Substitution notes: a helical minibinder on a thioredoxin-like protein

The binder covers a face of the target where helix ends meet loops, so exposed nonpolar side chains lie close to backbone groups that can still hydrogen bond. The target is a protein similar to thioredoxin (Q8CPL5) from Pyronemataceae; thioredoxins typically carry a redox-active pair of cysteines. The binder is a 75-residue helical minibinder. The structures were computed, and so was every verdict on whether a change helped, hurt or left binding alone; nothing here was measured.

Target sequence: MLTPLRPSLRLALRATATATRGFSSTPTPAAVRIFDPITRRDDFHTTTRLATTANTPLIAFWTASFCPSCRSIKPKIMEYLENRDEGLPDIMFCEVELDAQGGNVAELGGRYMISTLPTLLSFQRGEPVQDSRWTDIRAMSKKERIAEWIEEQAKGKGATGNISFGGLFR

Starting binder sequence: MDELFEEYLEELIEEGKGEELLRRNPEARRELRRLYREQYENGGAPTSREDLRKFVAFHVDQIVRMYVEEPARRQ

The two are predicted to dock like this:
Amino acid sequence: MLTPLRPSLRLALRATATATRGFSSTPTPAAVRIFDPITRRDDFHTTTRLATTANTPLIAFWTASFCPSCRSIKPKIMEYLENRDEGLPDIMFCEVELDAQGGNVAELGGRYMISTLPTLLSFQRGEPVQDSRWTDIRAMSKKERIAEWIEEQAKGKGATGNISFGGLFR
Amino acid sequence: MDELFEEYLEELIEEGKGEELLRRNPEARRELRRLYREQYENGGAPTSREDLRKFVAFHVDQIVRMYVEEPARRQ
Repeated sequence: MLTPLRPSLRLALRATATATRGFSSTPTPAAVRIFDPITRRDDFHTTTRLATTANTPLIAFWTASFCPSCRSIKPKIMEYLENRDEGLPDIMFCEVELDAQGGNVAELGGRYMISTLPTLLSFQRGEPVQDSRWTDIRAMSKKERIAEWIEEQAKGKGATGNISFGGLFR
Repeated sequence: MDELFEEYLEELIEEGKGEELLRRNPEARRELRRLYREQYENGGAPTSREDLRKFVAFHVDQIVRMYVEEPARRQ
């Protein structure tokens, strides 16, 4: 739900959310959970299980230290996530550092067919959403496109096609 | 940028500065070129010699692990 009331709801978040977010009494504290960068394969598996249990989309940002675009794009993603409206649907986010030593993370690159870096790929119920795969670095460098893509993933599990606020971006 | 990659690869192969697998195995060289080409066509190829070295080191290490760690098919 992306009504114009989000700004007033956000400004009154403490007043409206003094009893929680009104739509949920769960302990989900924020609309986004950002994990520490994944440097071990087992940690990625744990993270996907957490997202699955929470029925929450997991956004994976696949990187390596030799990837200049990764270094330039990461701050833009983090800025959006850290300033994301708390009234938006819950998401989880993790960076996966494919060249991290000692944790077998590189194996995940083959498993999820990560052929270029950076790649953004959404996971639902532990499985990659293949249509979400995003490798267009030029587009990914634009904050508006980052926000658009992330929110599309946040709606994917409950979205009813393209008839709703999809027109908001027309 | 192809020029930087090709110059670096030539240095590793012809000047003997790279991994033995890379120098002696045309298939390993072809795979490394393929990986670089994919990154280049995506617009995210390494743009400095330091990043190129890390790119090559990472992918060669993965290829070497395949030859060493995958002897399990032979074990």

In the starting model, two binder helices did most of the work. On helix 3, E38, Q39 and N42 lay against target T116, and Q39 and N42 also hydrogen bonded to the backbone of target L117 and T135. On helix 4, D51, K54, F55 and F58 gathered around target F66, with F58 reaching L98, D99 and A106. D51 also formed a salt bridge with target R71. Each variant below was compared with the baseline, meaning the best design up to that point.

1. The first variant carried Q39H, N42E, K54R and F55W. Predicted affinity was about the same, so the baseline was kept. H39 preserved the hydrogen bond to the backbone of target L117 and added one to S69. E42 gave up T116 and the T135 backbone but gained a hydrogen bond to S141. R54 and W55 both stayed on F66. The likely reason for the tie is that each new side chain kept a polar or aromatic character similar to the old one.

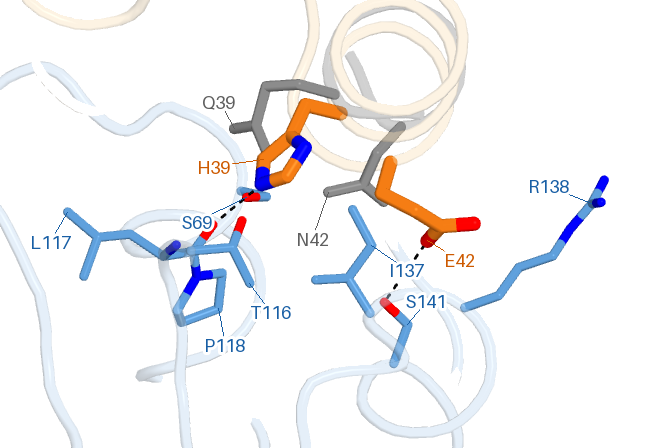
Q39H and N42E near target S69, L117, I137 and S141, with the old side chain in gray, the new one in orange and the target's residues in blue. Dashes in these pictures mark polar contacts in a single prediction; a bond that most other predictions lack is treated as absent in the text.

2. The next variant combined E38K, T47S, D51E and F58D. It was far less likely to bind, by the model, and was dropped. No trustworthy bound structure came out, so the new contacts are unknown. In the baseline, F58 sat against target F66, L98, D99 and A106. F58D probably hurt, since it put a negative charge among nonpolar groups and close to the acidic D99, but the four substitutions were not separated.

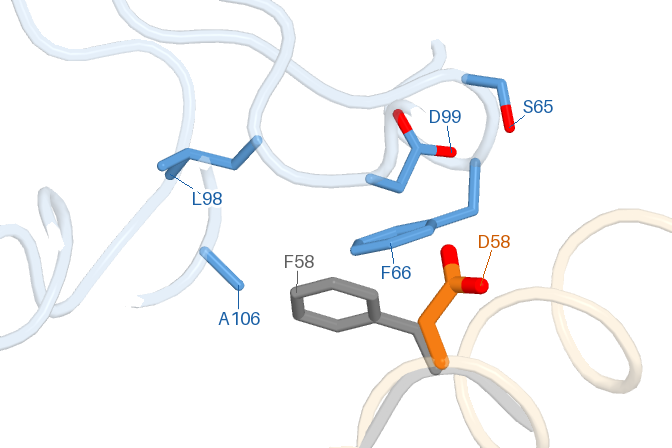
F58D beside target F66, L98, D99 and A106.

3. E38N, N42W, P46M and D51W were made together. This variant was expected to reduce affinity severely, and the baseline stood. The binder could not be placed reliably on the target. What was at stake was E38 on target T116, N42 with its hydrogen bond to the T135 backbone, and D51 with its salt bridge to R71. Tryptophan at 42 is much bulkier than asparagine and may not have fitted, though any of the four could be to blame.

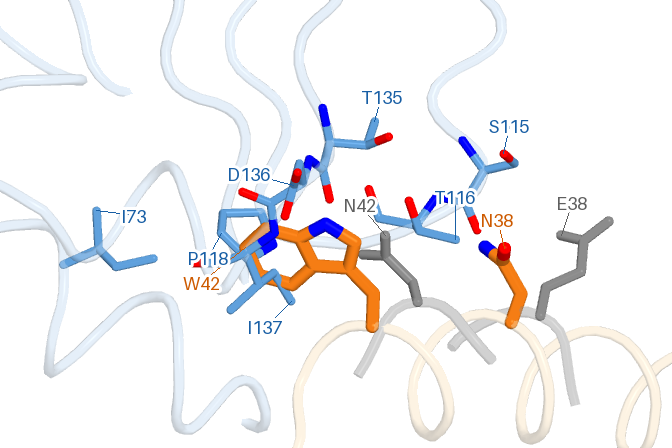
E38N and N42W near target T116, T135, D136 and I137.

4. E38T, Q39T, D51W and K54L followed. Predicted affinity fell sharply, and none of these substitutions was carried forward. Again the model gave no dependable placement. Baseline Q39 packed on target T116 and L117 and hydrogen bonded to the L117 backbone; threonine is shorter and may not have reached it. The loss of charge at D51 and K54, both beside F66, came in the same variant, so the blame cannot be divided.

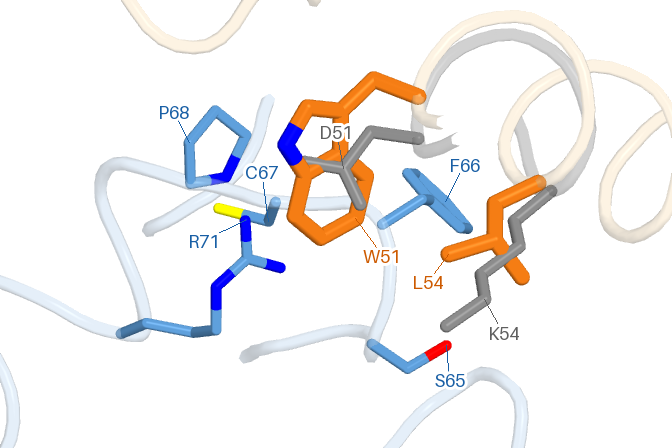
D51W and K54L around target F66, P68 and R71.

5. This variant held Q39S, P46I, K54F and F58M. By the model it was much less likely to bind, and the baseline was unchanged. Its bound structure was too uncertain to read. Serine at 39 is shorter still than threonine, so the hydrogen bond to the backbone of target L117 was probably out of reach. F58M also removed the aromatic ring that had covered F66, L98 and A106, and the two effects cannot be told apart.

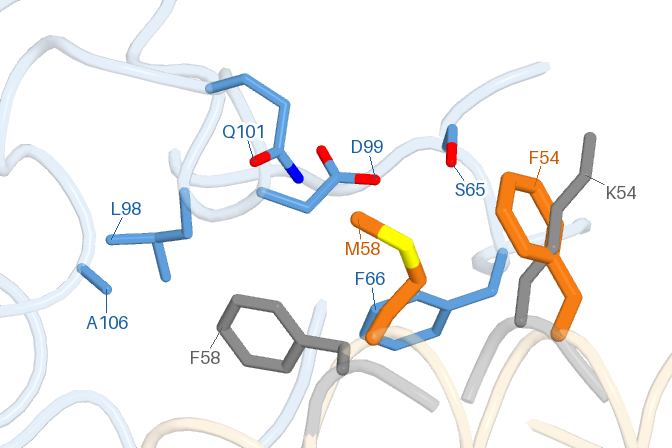
K54F and F58M near target F66, L98, D99 and A106.

6. D51F, K54R, F55I and R65Q came next. A large drop in affinity was predicted, and the baseline held. No reliable interface was modelled. F55 had packed on target F66, and isoleucine offers no ring to set against that phenylalanine, a plausible cause. K54R had already appeared in variant 1 without a net penalty, so it is a weaker suspect. R65 had no steady target contact to lose.

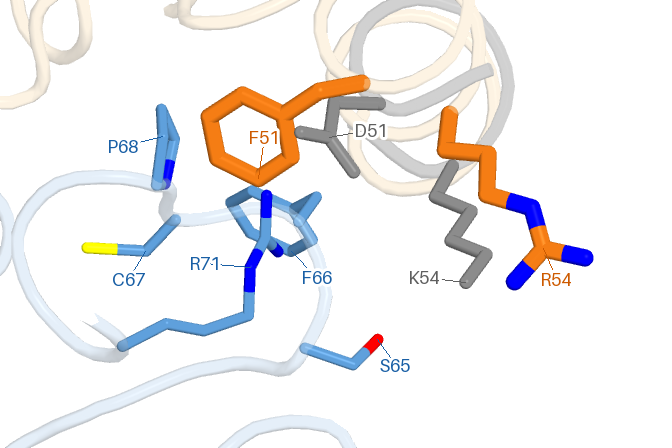
D51F and K54R around target F66, P68 and R71.

7. N42Q, F55Y, H59Q and Q62M were introduced together. Predicted affinity rose, and this became the new baseline. The binder shifted on the target. Q42 hydrogen bonded to the backbone of target I137 instead of T135, Y55 still packed on F66, and M62 now packed on A106 and G109, where Q62 had made little contact. The longer nonpolar side chain at 62 may have helped, but the gain belongs to the group. The salt bridge from D51 to R71 disappeared without preventing it.

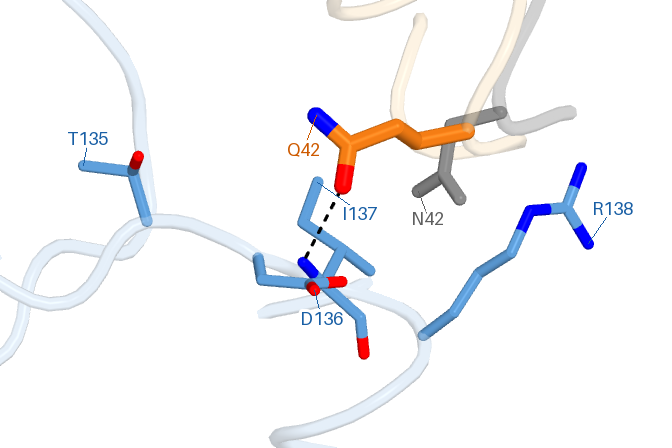
N42Q near target T135, D136, I137 and R138.

8. On that baseline, E41D, P46Y, K54N and F58V were tried. The variant was expected to reduce affinity greatly and was rejected. The model settled on no believable placement. F58 had been packing on target F66, L98 and L117; valine is smaller and has no ring, so it probably left part of that surface uncovered. P46, on P68, and K54, on F66, changed too, which keeps the cause open.

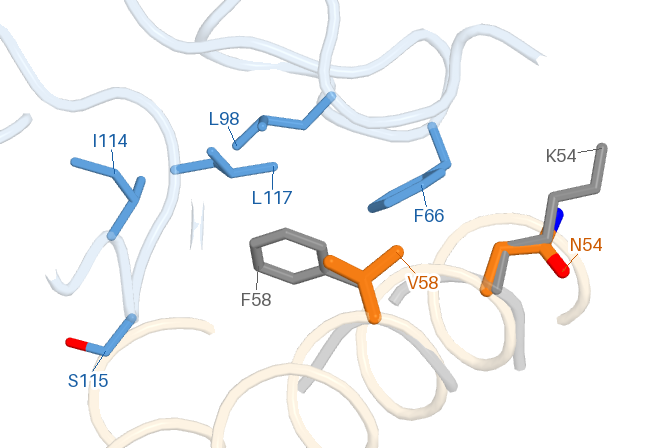
K54N and F58V near target F66, L98 and L117.

9. The substitutions here were Q39Y, Y55D, F58I and M66Y. Predicted affinity was far lower, and the baseline remained. The complex could not be modelled with confidence. All four positions had touched the target: Q39 at the L117 backbone, Y55 and F58 on F66, and M66 on M113, I114 and S115. An aspartate at 55 would place a charge against the aromatic F66, a likely fault among several candidates.

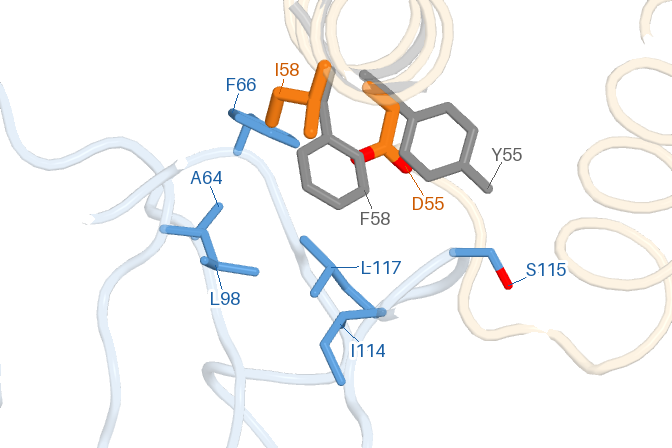
Y55D and F58I near target F66, L98 and L117.

10. Y8R, T47N, Q59N and M62E were combined. Binding was judged much less likely, and the baseline was retained. This time an interface was visible, though shifted. E62 lost the packing on target A106 and G109 that M62 had provided, plausibly because a charged side chain suits that nonpolar contact poorly. N47 gained P68 and E38 gained S115, while Q42 lost its hydrogen bond to the I137 backbone. Residue 8 touched nothing on the target before or after.

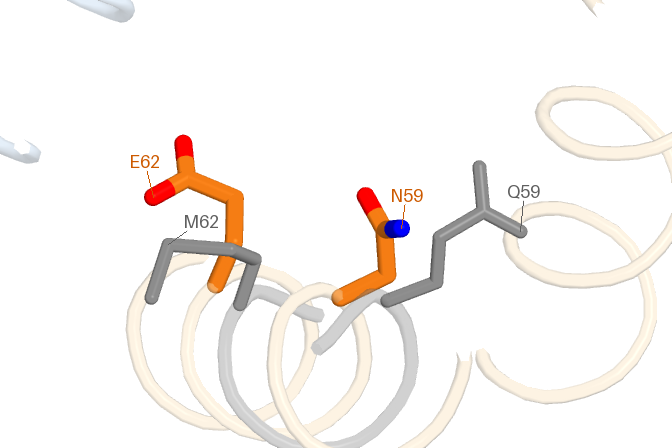
Q59N and M62E, with no target residue close enough to be drawn.

11. This variant had only two substitutions, A45L and V68E. Predicted affinity was higher, and both were carried forward. The contacts do not explain why. L45 touched target P68 as lightly as A45 had, and residue 68 had no steady contact in either form. Nearby, R65 moved from G110 to E107 and E69 packed on R111, but those shifts were small.

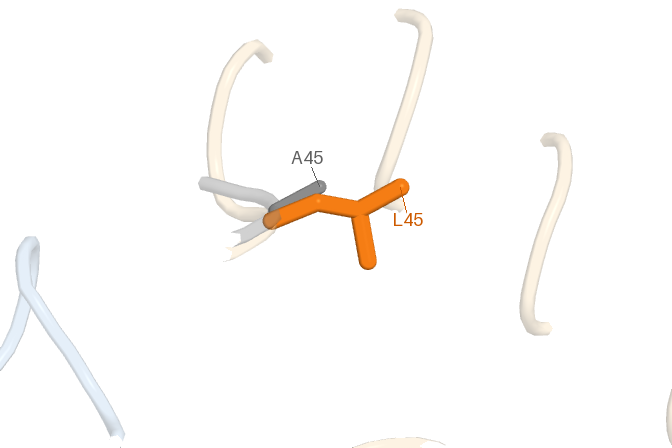
A45L, with no target residue close enough to be drawn.

12. E41I, Q42W, Y55M and R65A were tested next. Predicted affinity dropped, though less drastically than in many earlier variants, and the baseline stayed. W42 packed on target T135 and D136 and kept only a backbone hydrogen bond to I137. M55 still lay on F66, but A65 barely reached E107 and G110, where R65 had packed on A106 and E107. The short alanine is one probable cause; the others were not isolated.

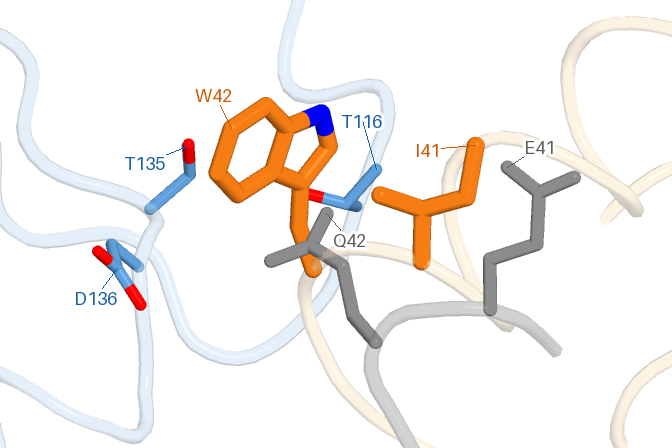
E41I and Q42W near target T116, T135 and D136.

13. L35F, E41D, L52F and P71A were made as a set. The model expected this variant to enhance affinity, and it became the baseline. F35 packed on target S115 just as L35 had, while residues 52 and 71 touched nothing on the target. D41 lost the backbone hydrogen bond to R138. Elsewhere, Q42 gained a hydrogen bond to the T135 backbone and Q59 one to the S115 backbone. These may account for the gain, but no single substitution can claim it.

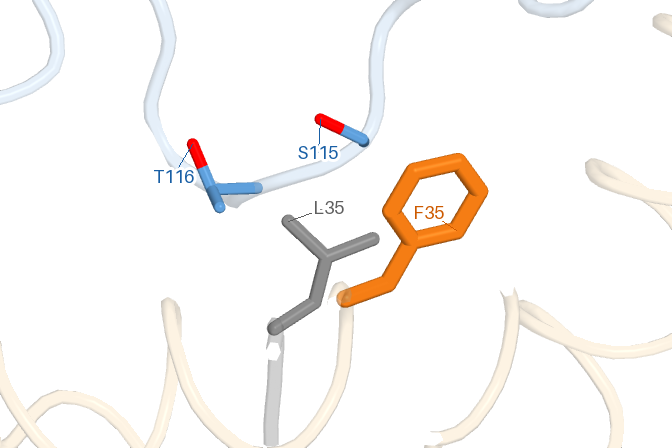
L35F near target S115 and T116.

14. Then came D51R, D61F, R65F and M66S. Predicted affinity collapsed, and the set was discarded. R51 stayed on target F66 but brought a positive charge near R71. F61 gained packing on A106. S66 only brushed G110, whereas M66 had packed on G110, M113, I114 and S115. The serine is probably too small to cover that patch, though the four changes remain entangled.

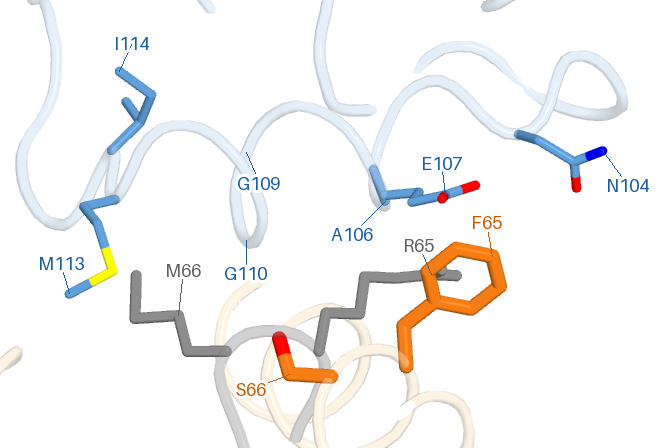
R65F and M66S near target A106, E107, G110, M113 and I114.

15. The last variant paired D51H with F58M. It was far less likely to bind, by the model, so the baseline stood. H51 still packed on target F66. M58 held F66 and L117 but lost L98, which may reflect the missing aromatic ring. Q42 also let go of I137, and P46 of P68. With two substitutions made at once, the share of each is unknown.

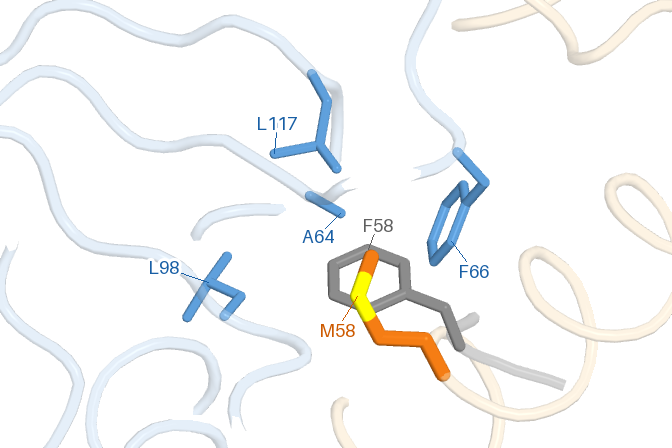
F58M near target F66, L98 and L117.

The best design overall was therefore the one from variant 13, with a predicted affinity far higher than that of the start.

Final binder sequence: MDELFEEYLEELIEEGKGEELLRRNPEARRELRRFYREQYDQGGLPTSREDFRKYVAFQVDMIVRMYEEEAARRQ

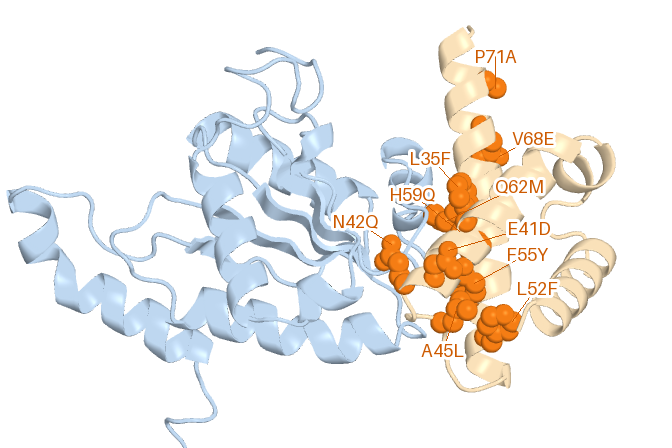
The whole final complex, with the target in pale blue, the binder in pale orange and the side chains that differ from the start as orange spheres.

What this target wants from a binder

The predictions favor an aromatic cluster around target F66. At 55, tyrosine, phenylalanine and tryptophan all appeared in designs that held up, while isoleucine, aspartate and methionine appeared only in weaker ones. At 58, phenylalanine was never replaced without a large predicted loss, whether by aspartate, methionine, valine or isoleucine. D51 and P46 also appear best kept, although the salt bridge to R71 seems dispensable. None of these positions was tested alone.

On helix 3, the predictions favor polar side chains that reach the target's backbone. Q39 does this at L117; histidine also managed it, whereas serine, threonine and tyrosine came with large losses. At 42, glutamine was favored and glutamate tolerated, while tryptophan fell in both attempts.

Farther along helix 4, long side chains look best: methionine at 62 and 66 for the patch from A106 to S115, and arginine at 65 beside E107. In the final model E69 also forms a salt bridge with R111, but it was never varied. The predictions advise against charge at 55, 58 or 62, and against short replacements at 39, 65 or 66. Since most substitutions came in groups, these are leads to test one at a time.